# Nanobody swaps against a DsrE/DsrF-like family protein

The target is a bacterial DsrE/DsrF-like family protein.

Target sequence: MNDARTVILHASQNPHDVTRAVNSARHLHAAHPELDVRVIVNGSALDGLLASGAPSAPDGVRVQACAVGLGKRGADADALPRGVETVPGAITTIVEAELAGAVYVRI

Starting nanobody, numbered sequentially along the chain: QLQLVESGGGLVQAGGSLRLSCTASGSTFLMGWFRQGPGKEREFVAVISDSGSFIYYVDSVKGRFTISRDNAKNTLYLQMNSLKSEDTAVYYCAAVDESDEYDFSYWGKGTRVTVSS

Predicted complex (target, then binder):
């Protein structure tokens, strides 16, 4: 049974926020390997996942892109970096996680 | 107000196939399927953009389910193959509002799928 506390690092406003969030998540996971670390990306930060050179999901970290934002951008799901997953809606995902006890950090 | 009406649910044996349809009263750039199994929370199944260039599935259905849409008919489909008892759920069609930037805004009333062993 996994009883790990979930931590959400939320990147939403600028493309560079994705790089900062992924780096922070990597360090957080290294310091606390028991945490379920999720980077959730929506809004203008999605452009940082779709750009050339976008970061891959680090081992032990979940990087999750908002399907609504990807759909508005006409993005190909295959254009996402290695290991990046999709969530259907970022706000609902974040709220549900927080109601279930997740810690939230805006990047 | 976008209206969504699902159809195609029913009883099917494990290993079988079923095709769900969802007719929308108008167009939307993103549509998807969600499901709610007995005693469980609603979960995401699949999503498709209006152009079809963006398609994504939850891992548990990859390779078994195919989402598609016919924009001329404003109809969304879910072809479900190799069904398992775990796929038993009420399946909901969902769509985004053009003004909404973050989440699905429109939902159908659902169609029940029962997979018997």
């Amino acid at each position: 049974m996994n009883d790990a506390r979930t931590v959400i690092l939320h990147a939403s406003q600028n493309p560079h926020d994705v790089t900062r969030a992924v780096n922070s998540a990597r360090h957080l996971h290294a310091a606390h390997p028991e945490l379920d670390v999720r980077v959730i990306v929506n809004g203008s930060a999605l452009d940082g996942l779709l750009a050339s050179g976008a970061p891959s999901a680090p081992d032990g970290v979940r990087v999750q892109a908002c399907a609504v934002g990807l759909g508005k951008r006409g993005a190909d799901a295959d254009a996402l970096p290695r290991g990046v997953e999709t969530v259907p809606g970022a706000i609902t995902t974040i709220v549900e996680a927080e109601l279930a006890g997740a810690v939230y950090v805006r990047i | 107000q976008l209206q969504l009406v699902e159809s195609g649910g029913g009883l099917v044996q494990a290993g079988g196939s079923l095709r769900l349809s969802c007719t929308a009263s108008g167009s939307t750039f993103l549509m998807g399927w969600f499901r709610q199994g007995p005693g469980k929370e609603r979960e995401f199944v699949a999503v498709i953009s209006d152009s079809g260039s963006f398609i994504y599935y939850v891992d548990s259905v990859k390779g078994r389910f195919t989402i598609s849409r016919d924009n001329a008919k404003n109809t969304l489909y879910l072809q479900m193959n190799s069904l398992k008892s775990e796929d038993t759920a009420v399946y909901y069609c969902a769509a985004v509002d053009e003004s909404d930037e973050y989440d699905f805004s429109y939902w159908g009333k659902g169609t029940r799928v029962t997979v018997s062993s």

Every structure and outcome here is computed, and none has been confirmed by experiment.

## F104T

The F104T mutant is predicted to associate with the target less readily than the parent sequence, meaning the best design so far. The swap trades an aromatic ring in the binder's CDR3 loop for a small polar group. Neither design docks reliably, so contacts cannot explain the loss.

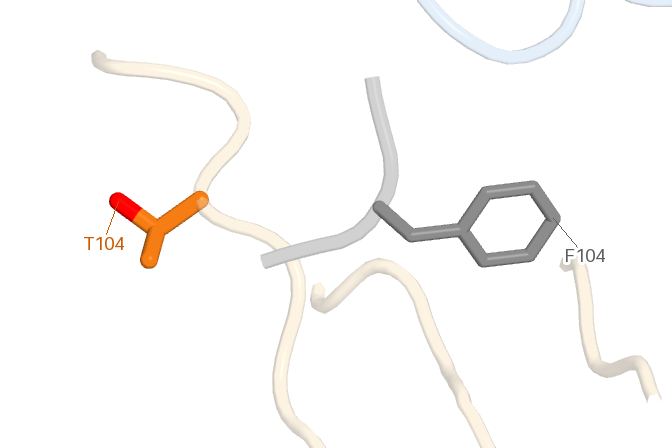
F104T, with the old binder laid onto the new pose, the old side chain gray and the new orange; target residues, blue in close-ups, are too distant to appear. Each close-up shows one of several predicted models, with close polar atoms joined by dashes; the text counts only contacts that most of the models share.

## E101W and Y102S

As far as predicted binding goes, E101W with Y102S is detrimental. CDR3 loses a negative charge and has its aromatic bulk one position earlier. Its placement on the target remains uncertain, and both swaps are dropped.

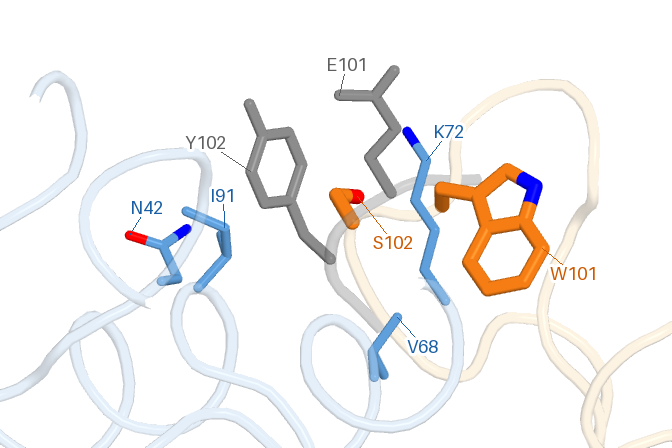
E101W and Y102S with target N42, V68, K72 and I91.

## S53R and E101I

S53R and E101I, when placed in the parent sequence, shift modelled binding unfavorably. An arginine in CDR2 and the loss of a CDR3 glutamate both make the binder more positive, but no trustworthy pose links that to the result.

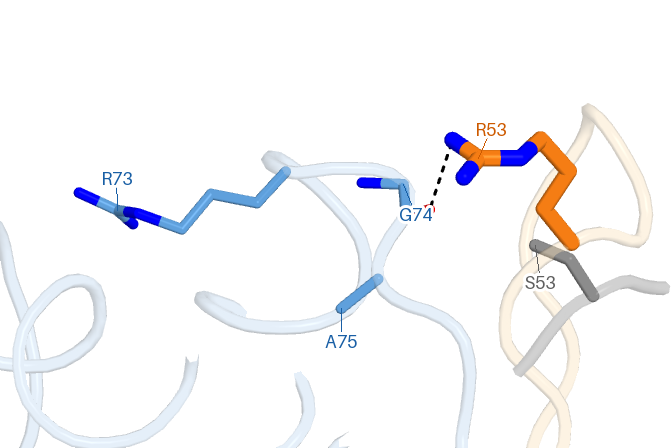
S53R with target R73, G74 and A75.

## L30T and V96F

The computed effect of L30T and V96F on binding, judged against the parent sequence, is a reduction. CDR1 gains a smaller, polar residue and CDR3 a bulky ring. The docking is too uncertain to blame either.

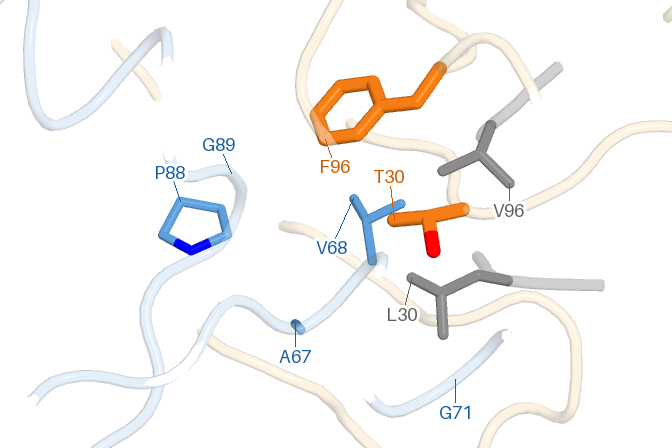
L30T and V96F with target A67, V68, G71, P88 and G89.

## F29I and F54Y

Swapped into the parent sequence, F29I and F54Y impair predicted binding. One removes a ring from CDR1, and the other adds a hydroxyl to a ring in CDR2. There are no dependable contacts to interpret.

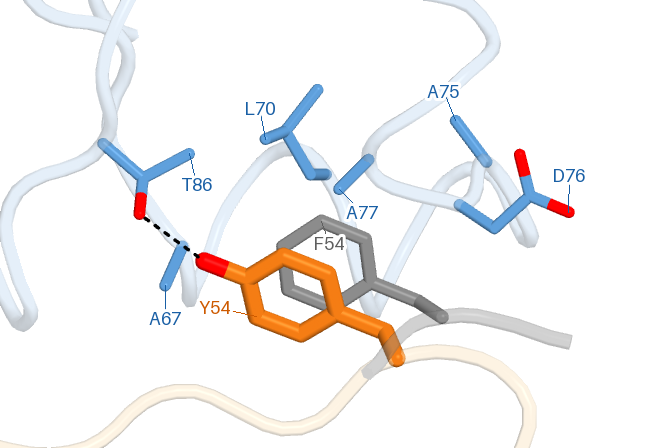
F54Y with target A67, L70, A75, D76, A77 and T86.

## S99D

Following S99D, the complex shows essentially unchanged modelled binding. The extra carboxylate in CDR3 does not settle the binder into a definite position, and the starting design remains the parent sequence.

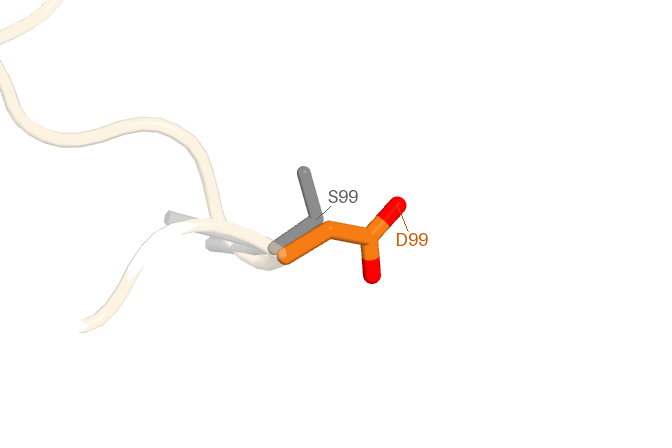
S99D, with no target residue near enough to draw.

## F29Y and D103S

The mutant carrying F29Y and D103S is expected to associate less readily than the parent sequence. CDR1 gains a hydroxyl while CDR3 loses an acid. With the pose unresolved, the cause stays open.

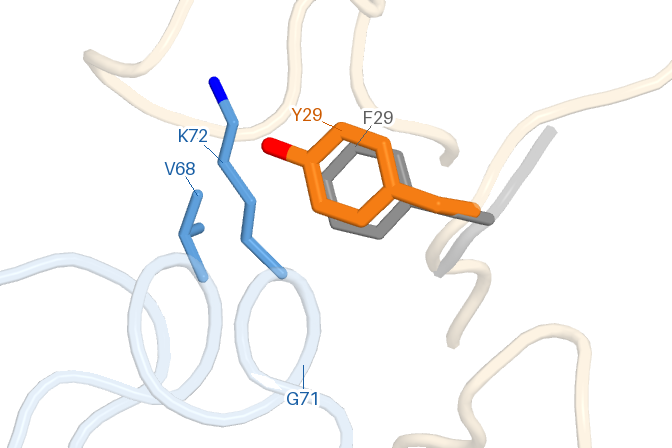
F29Y with target V68, G71 and K72.

## D103H

For computed binding, D103H is detrimental. The same CDR3 aspartate is now replaced on its own, by a larger, mostly neutral ring. This suggests the aspartate is useful, though no partner can yet be assigned to it.

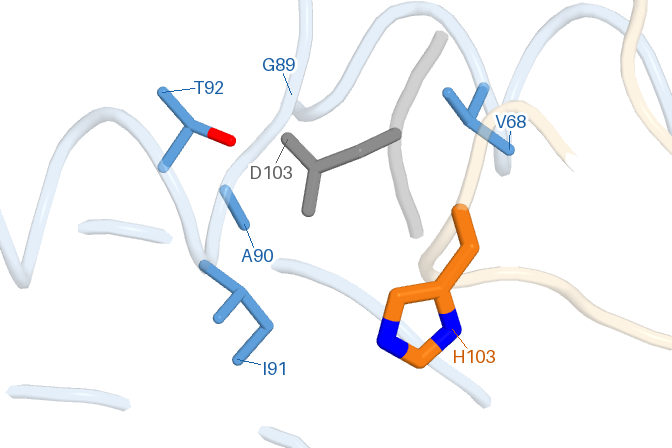
D103H with target V68, G89, A90, I91 and T92.

## Y56N and F104S

Placed in the parent sequence, Y56N and F104S shift predicted binding unfavorably. Aromatic residues just past CDR2 and within CDR3 become small and polar. The pose is again too doubtful to offer a reason, and the starting design stays.

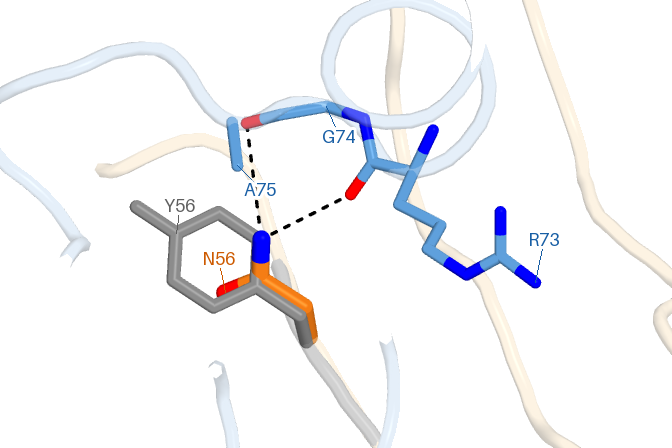
Y56N, with the old binder laid onto the new pose, beside target R73, G74 and A75.

## F29D and Y102D

The modelled effect of F29D and Y102D on binding, judged against the parent sequence, is an improvement. Where the old aromatic residues had no reliable placement, the aspartates have defined partners. Binder D29 forms a salt bridge with K72 on a target helix. Binder D102 hydrogen-bonds to target loop residue N42, rests against N42 and I91, and pairs its backbone with that of target A90.

Short acidic side chains plausibly suit both the lysine's positive charge and the asparagine's amide, although neither swap can take the credit alone. Both enter the parent sequence.

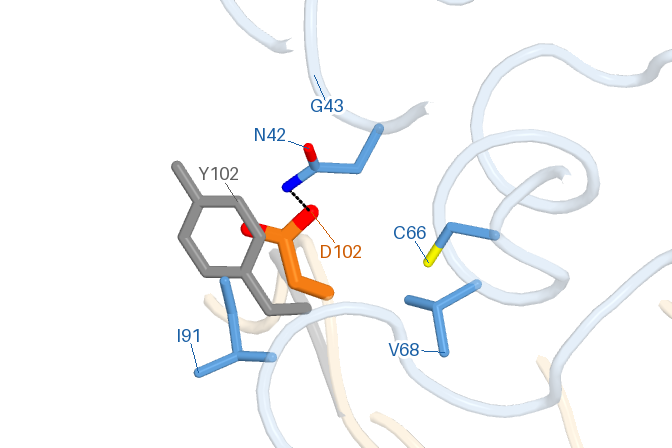
Y102D with target N42, G43, C66, V68 and I91.

## D103Q

Swapped into the new parent sequence, D103Q impairs predicted binding. Binder D103 lies against target G89, I91 and T92 and hydrogen-bonds to both the side chain and backbone of T92. Glutamine only grazes target V68, I91 and T92, and a new contact between binder L30 and target G71 does not compensate.

Target I91 and T92 sit near the start of a helix, where exposed backbone NH groups typically welcome a carboxylate. The longer, neutral glutamine probably fits this site poorly, which agrees with the earlier loss for histidine. D103 stays.

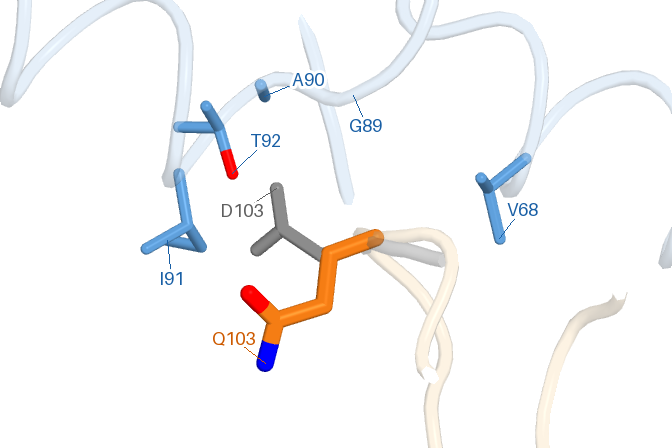
D103Q with target V68, G89, A90, I91 and T92.

## Y56D and S105D

Following Y56D and S105D, the complex shows improved computed binding. Binder Y56 leans on T86 in a target strand, whereas D56 hydrogen-bonds to it. Binder position 105 has no persistent contact before or after. Elsewhere, binder D29 gains packing against target K72, and binder L30 against G71 and K72.

The new hydrogen bond and closer CDR1 seating may explain the gain, but an indirect contribution from D105 cannot be excluded. Both swaps are carried forward.

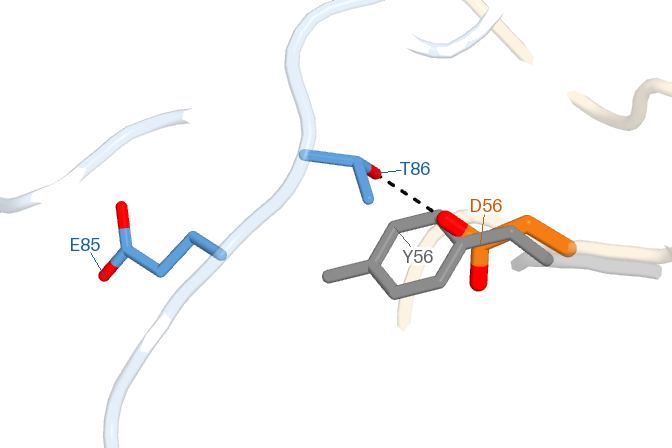
Y56D with target E85 and T86.

## F54I and E98N

The mutant with F54I and E98N is predicted to associate far less readily than the parent sequence. Beforehand, binder F54 covers target A67, L70, G71 and A77, and the backbone of binder E98 hydrogen-bonds to target K72. Afterward, the binder no longer docks reliably.

Isoleucine may be unable to cover this nonpolar patch as a flat ring does, and losing an acid near K72 may also matter. The two effects cannot be separated, and neither swap is kept.

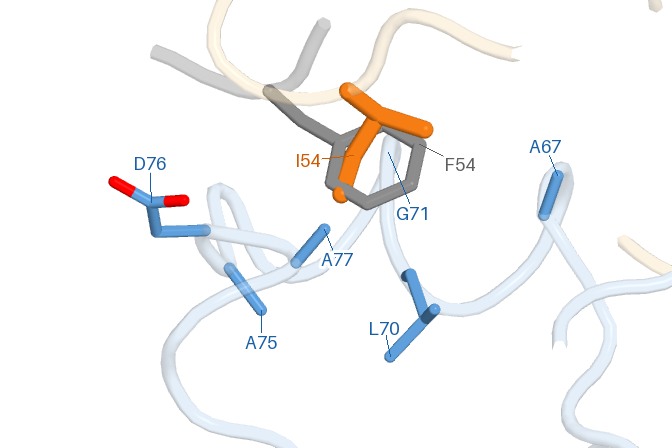
F54I with target A67, L70, G71, A75, D76 and A77.

## D56S and D102E

As far as modelled binding goes, D56S with D102E is detrimental. Binder S56 still hydrogen-bonds to target T86, and binder E102 to N42. However, position 102 loses its backbone bond to target A90 and its packing on I91. Its neighbors loosen too: binder E101 loses a backbone bond to target G69, and D103 its packing on I91 and T92.

Glutamate's extra methylene may push CDR3 out of place despite preserving the charge, though D56S could contribute. Both aspartates stay.

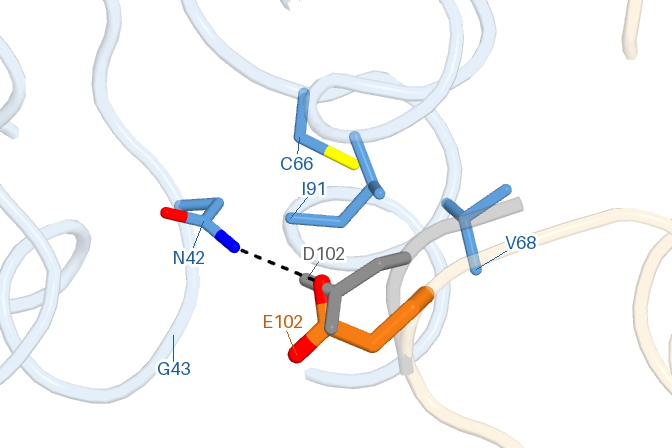
D102E with target N42, G43, C66, V68 and I91.

## F104W

F104W, when placed in the parent sequence, shifts predicted binding unfavorably. Binder F104 sits against target V68 and P88. Tryptophan keeps the V68 contact but exchanges packing on P88 for a hydrogen bond to its backbone. Binder D102 loses its backbone bond to target A90, and D103 its packing on G89 and I91. Binder V96 gains contact with target K72, while binder E41 comes near the like-charged target E96.

The larger ring seems to shift the binder at the expense of neighboring contacts. F104 is retained.

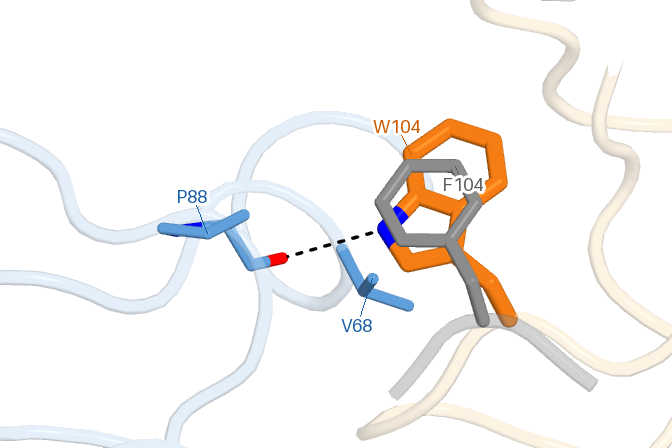
F104W with target V68 and P88.

## D29Y and V47W

Judged against the parent sequence, the effect of D29Y and V47W on computed binding is a large reduction. Binder Y29 lies against target V68, G71 and K72, but the salt bridge is gone. Just before CDR2, binder W47 presses on target A67, which valine only brushed.

Binder F54 loses target A67 and picks up D76, while binder L30 loses G71 and K72. Binder E101 gains contact with K72, and binder E41 again approaches target E96. The lost charge pair, crowding by the new rings, or both could be responsible. Neither swap is kept.

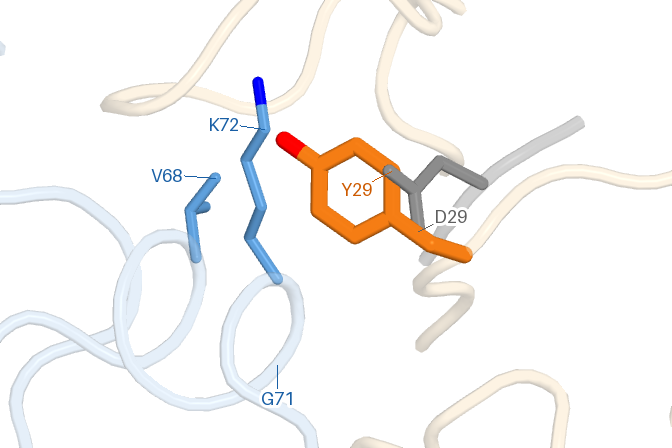
D29Y with target V68, G71 and K72.

## L30V

Swapped into the parent sequence, L30V boosts predicted binding. Binder L30 touches target V68, G71 and K72, and valine keeps only G71 and K72. Meanwhile, binder S53 gains a hydrogen bond to the backbone of target G74.

A shorter nonpolar side chain may let the neighboring loops settle against the helix. The similarly sized threonine fared worse earlier, but it is polar and came with V96F in a different background. L30V is carried forward.

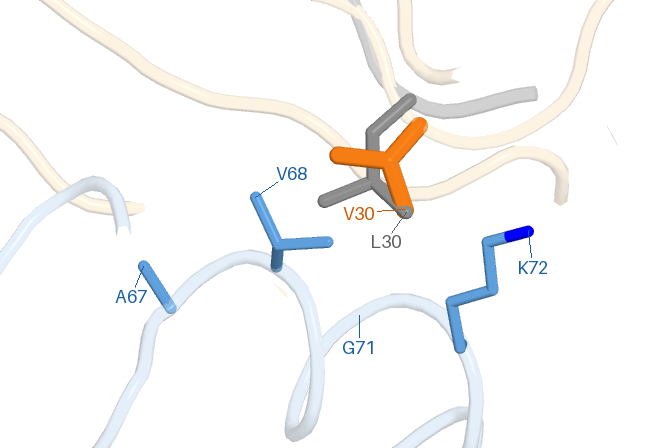
L30V with target A67, V68, G71 and K72.

## D102I

Following D102I, the complex shows greatly impaired modelled binding. Isoleucine keeps the contact with target I91 but loses the hydrogen bond to N42 and the backbone pairing with A90. The backbone bond between binder E101 and target G69 also disappears.

This lone swap suggests that packing is insufficient here. Taken with the glutamate mutant, it points to a need for both aspartate's polarity and its short reach. D102 stays.

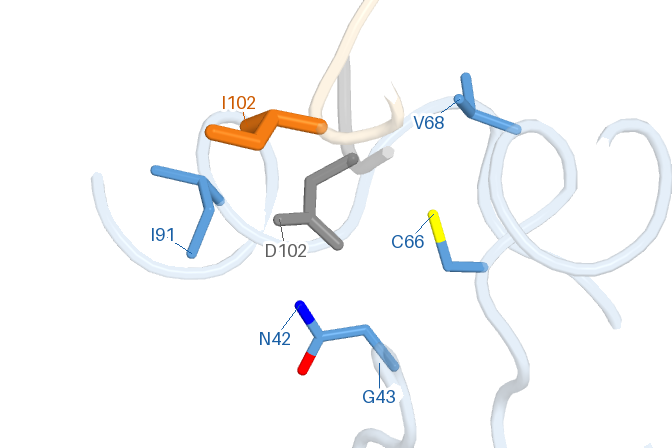
D102I with target N42, G43, C66, V68 and I91.

## What this target wants from a binder

The best design carries F29D, L30V, Y56D, Y102D and S105D. Its predicted binding is far better than that of the start, with moderate confidence in the modelled interface.

Final sequence: QLQLVESGGGLVQAGGSLRLSCTASGSTDVMGWFRQGPGKEREFVAVISDSGSFIDYVDSVKGRFTISRDNAKNTLYLQMNSLKSEDTAVYYCAAVDESDEDDFDYWGKGTRVTVSS

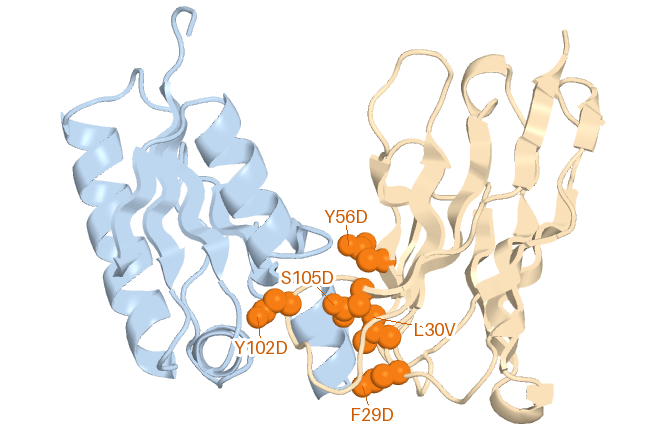
The final complex, with the target pale blue, the binder pale orange and side chains that differ from the start as orange spheres.

The predictions favor short acidic residues in CDR3: binder D102 to meet target N42 and A90, and D103 to bond to the start of the helix at I91 and T92. They also favor surrounding target K72, with a salt bridge from binder D29, backbone hydrogen bonds from D97, E98 and D100, and compact nonpolar packing from V30 and V96. Binder D56 and S53 add hydrogen bonds to target T86 and G74, respectively, while D105 has no established role.

The favored designs keep phenylalanine at binder position 54, over the target patch around A67 and L70, and at 104, against target V68 and P88. Binder framework residues F34 and F44 also rest on P88.

The predictions disfavor lengthening or neutralizing the aspartates at binder positions 102 and 103, and replacing F104 with either a small polar residue or a larger ring. On the evidence of paired swaps only, they also disfavor replacing F54 or putting bulky rings at 29 and 47.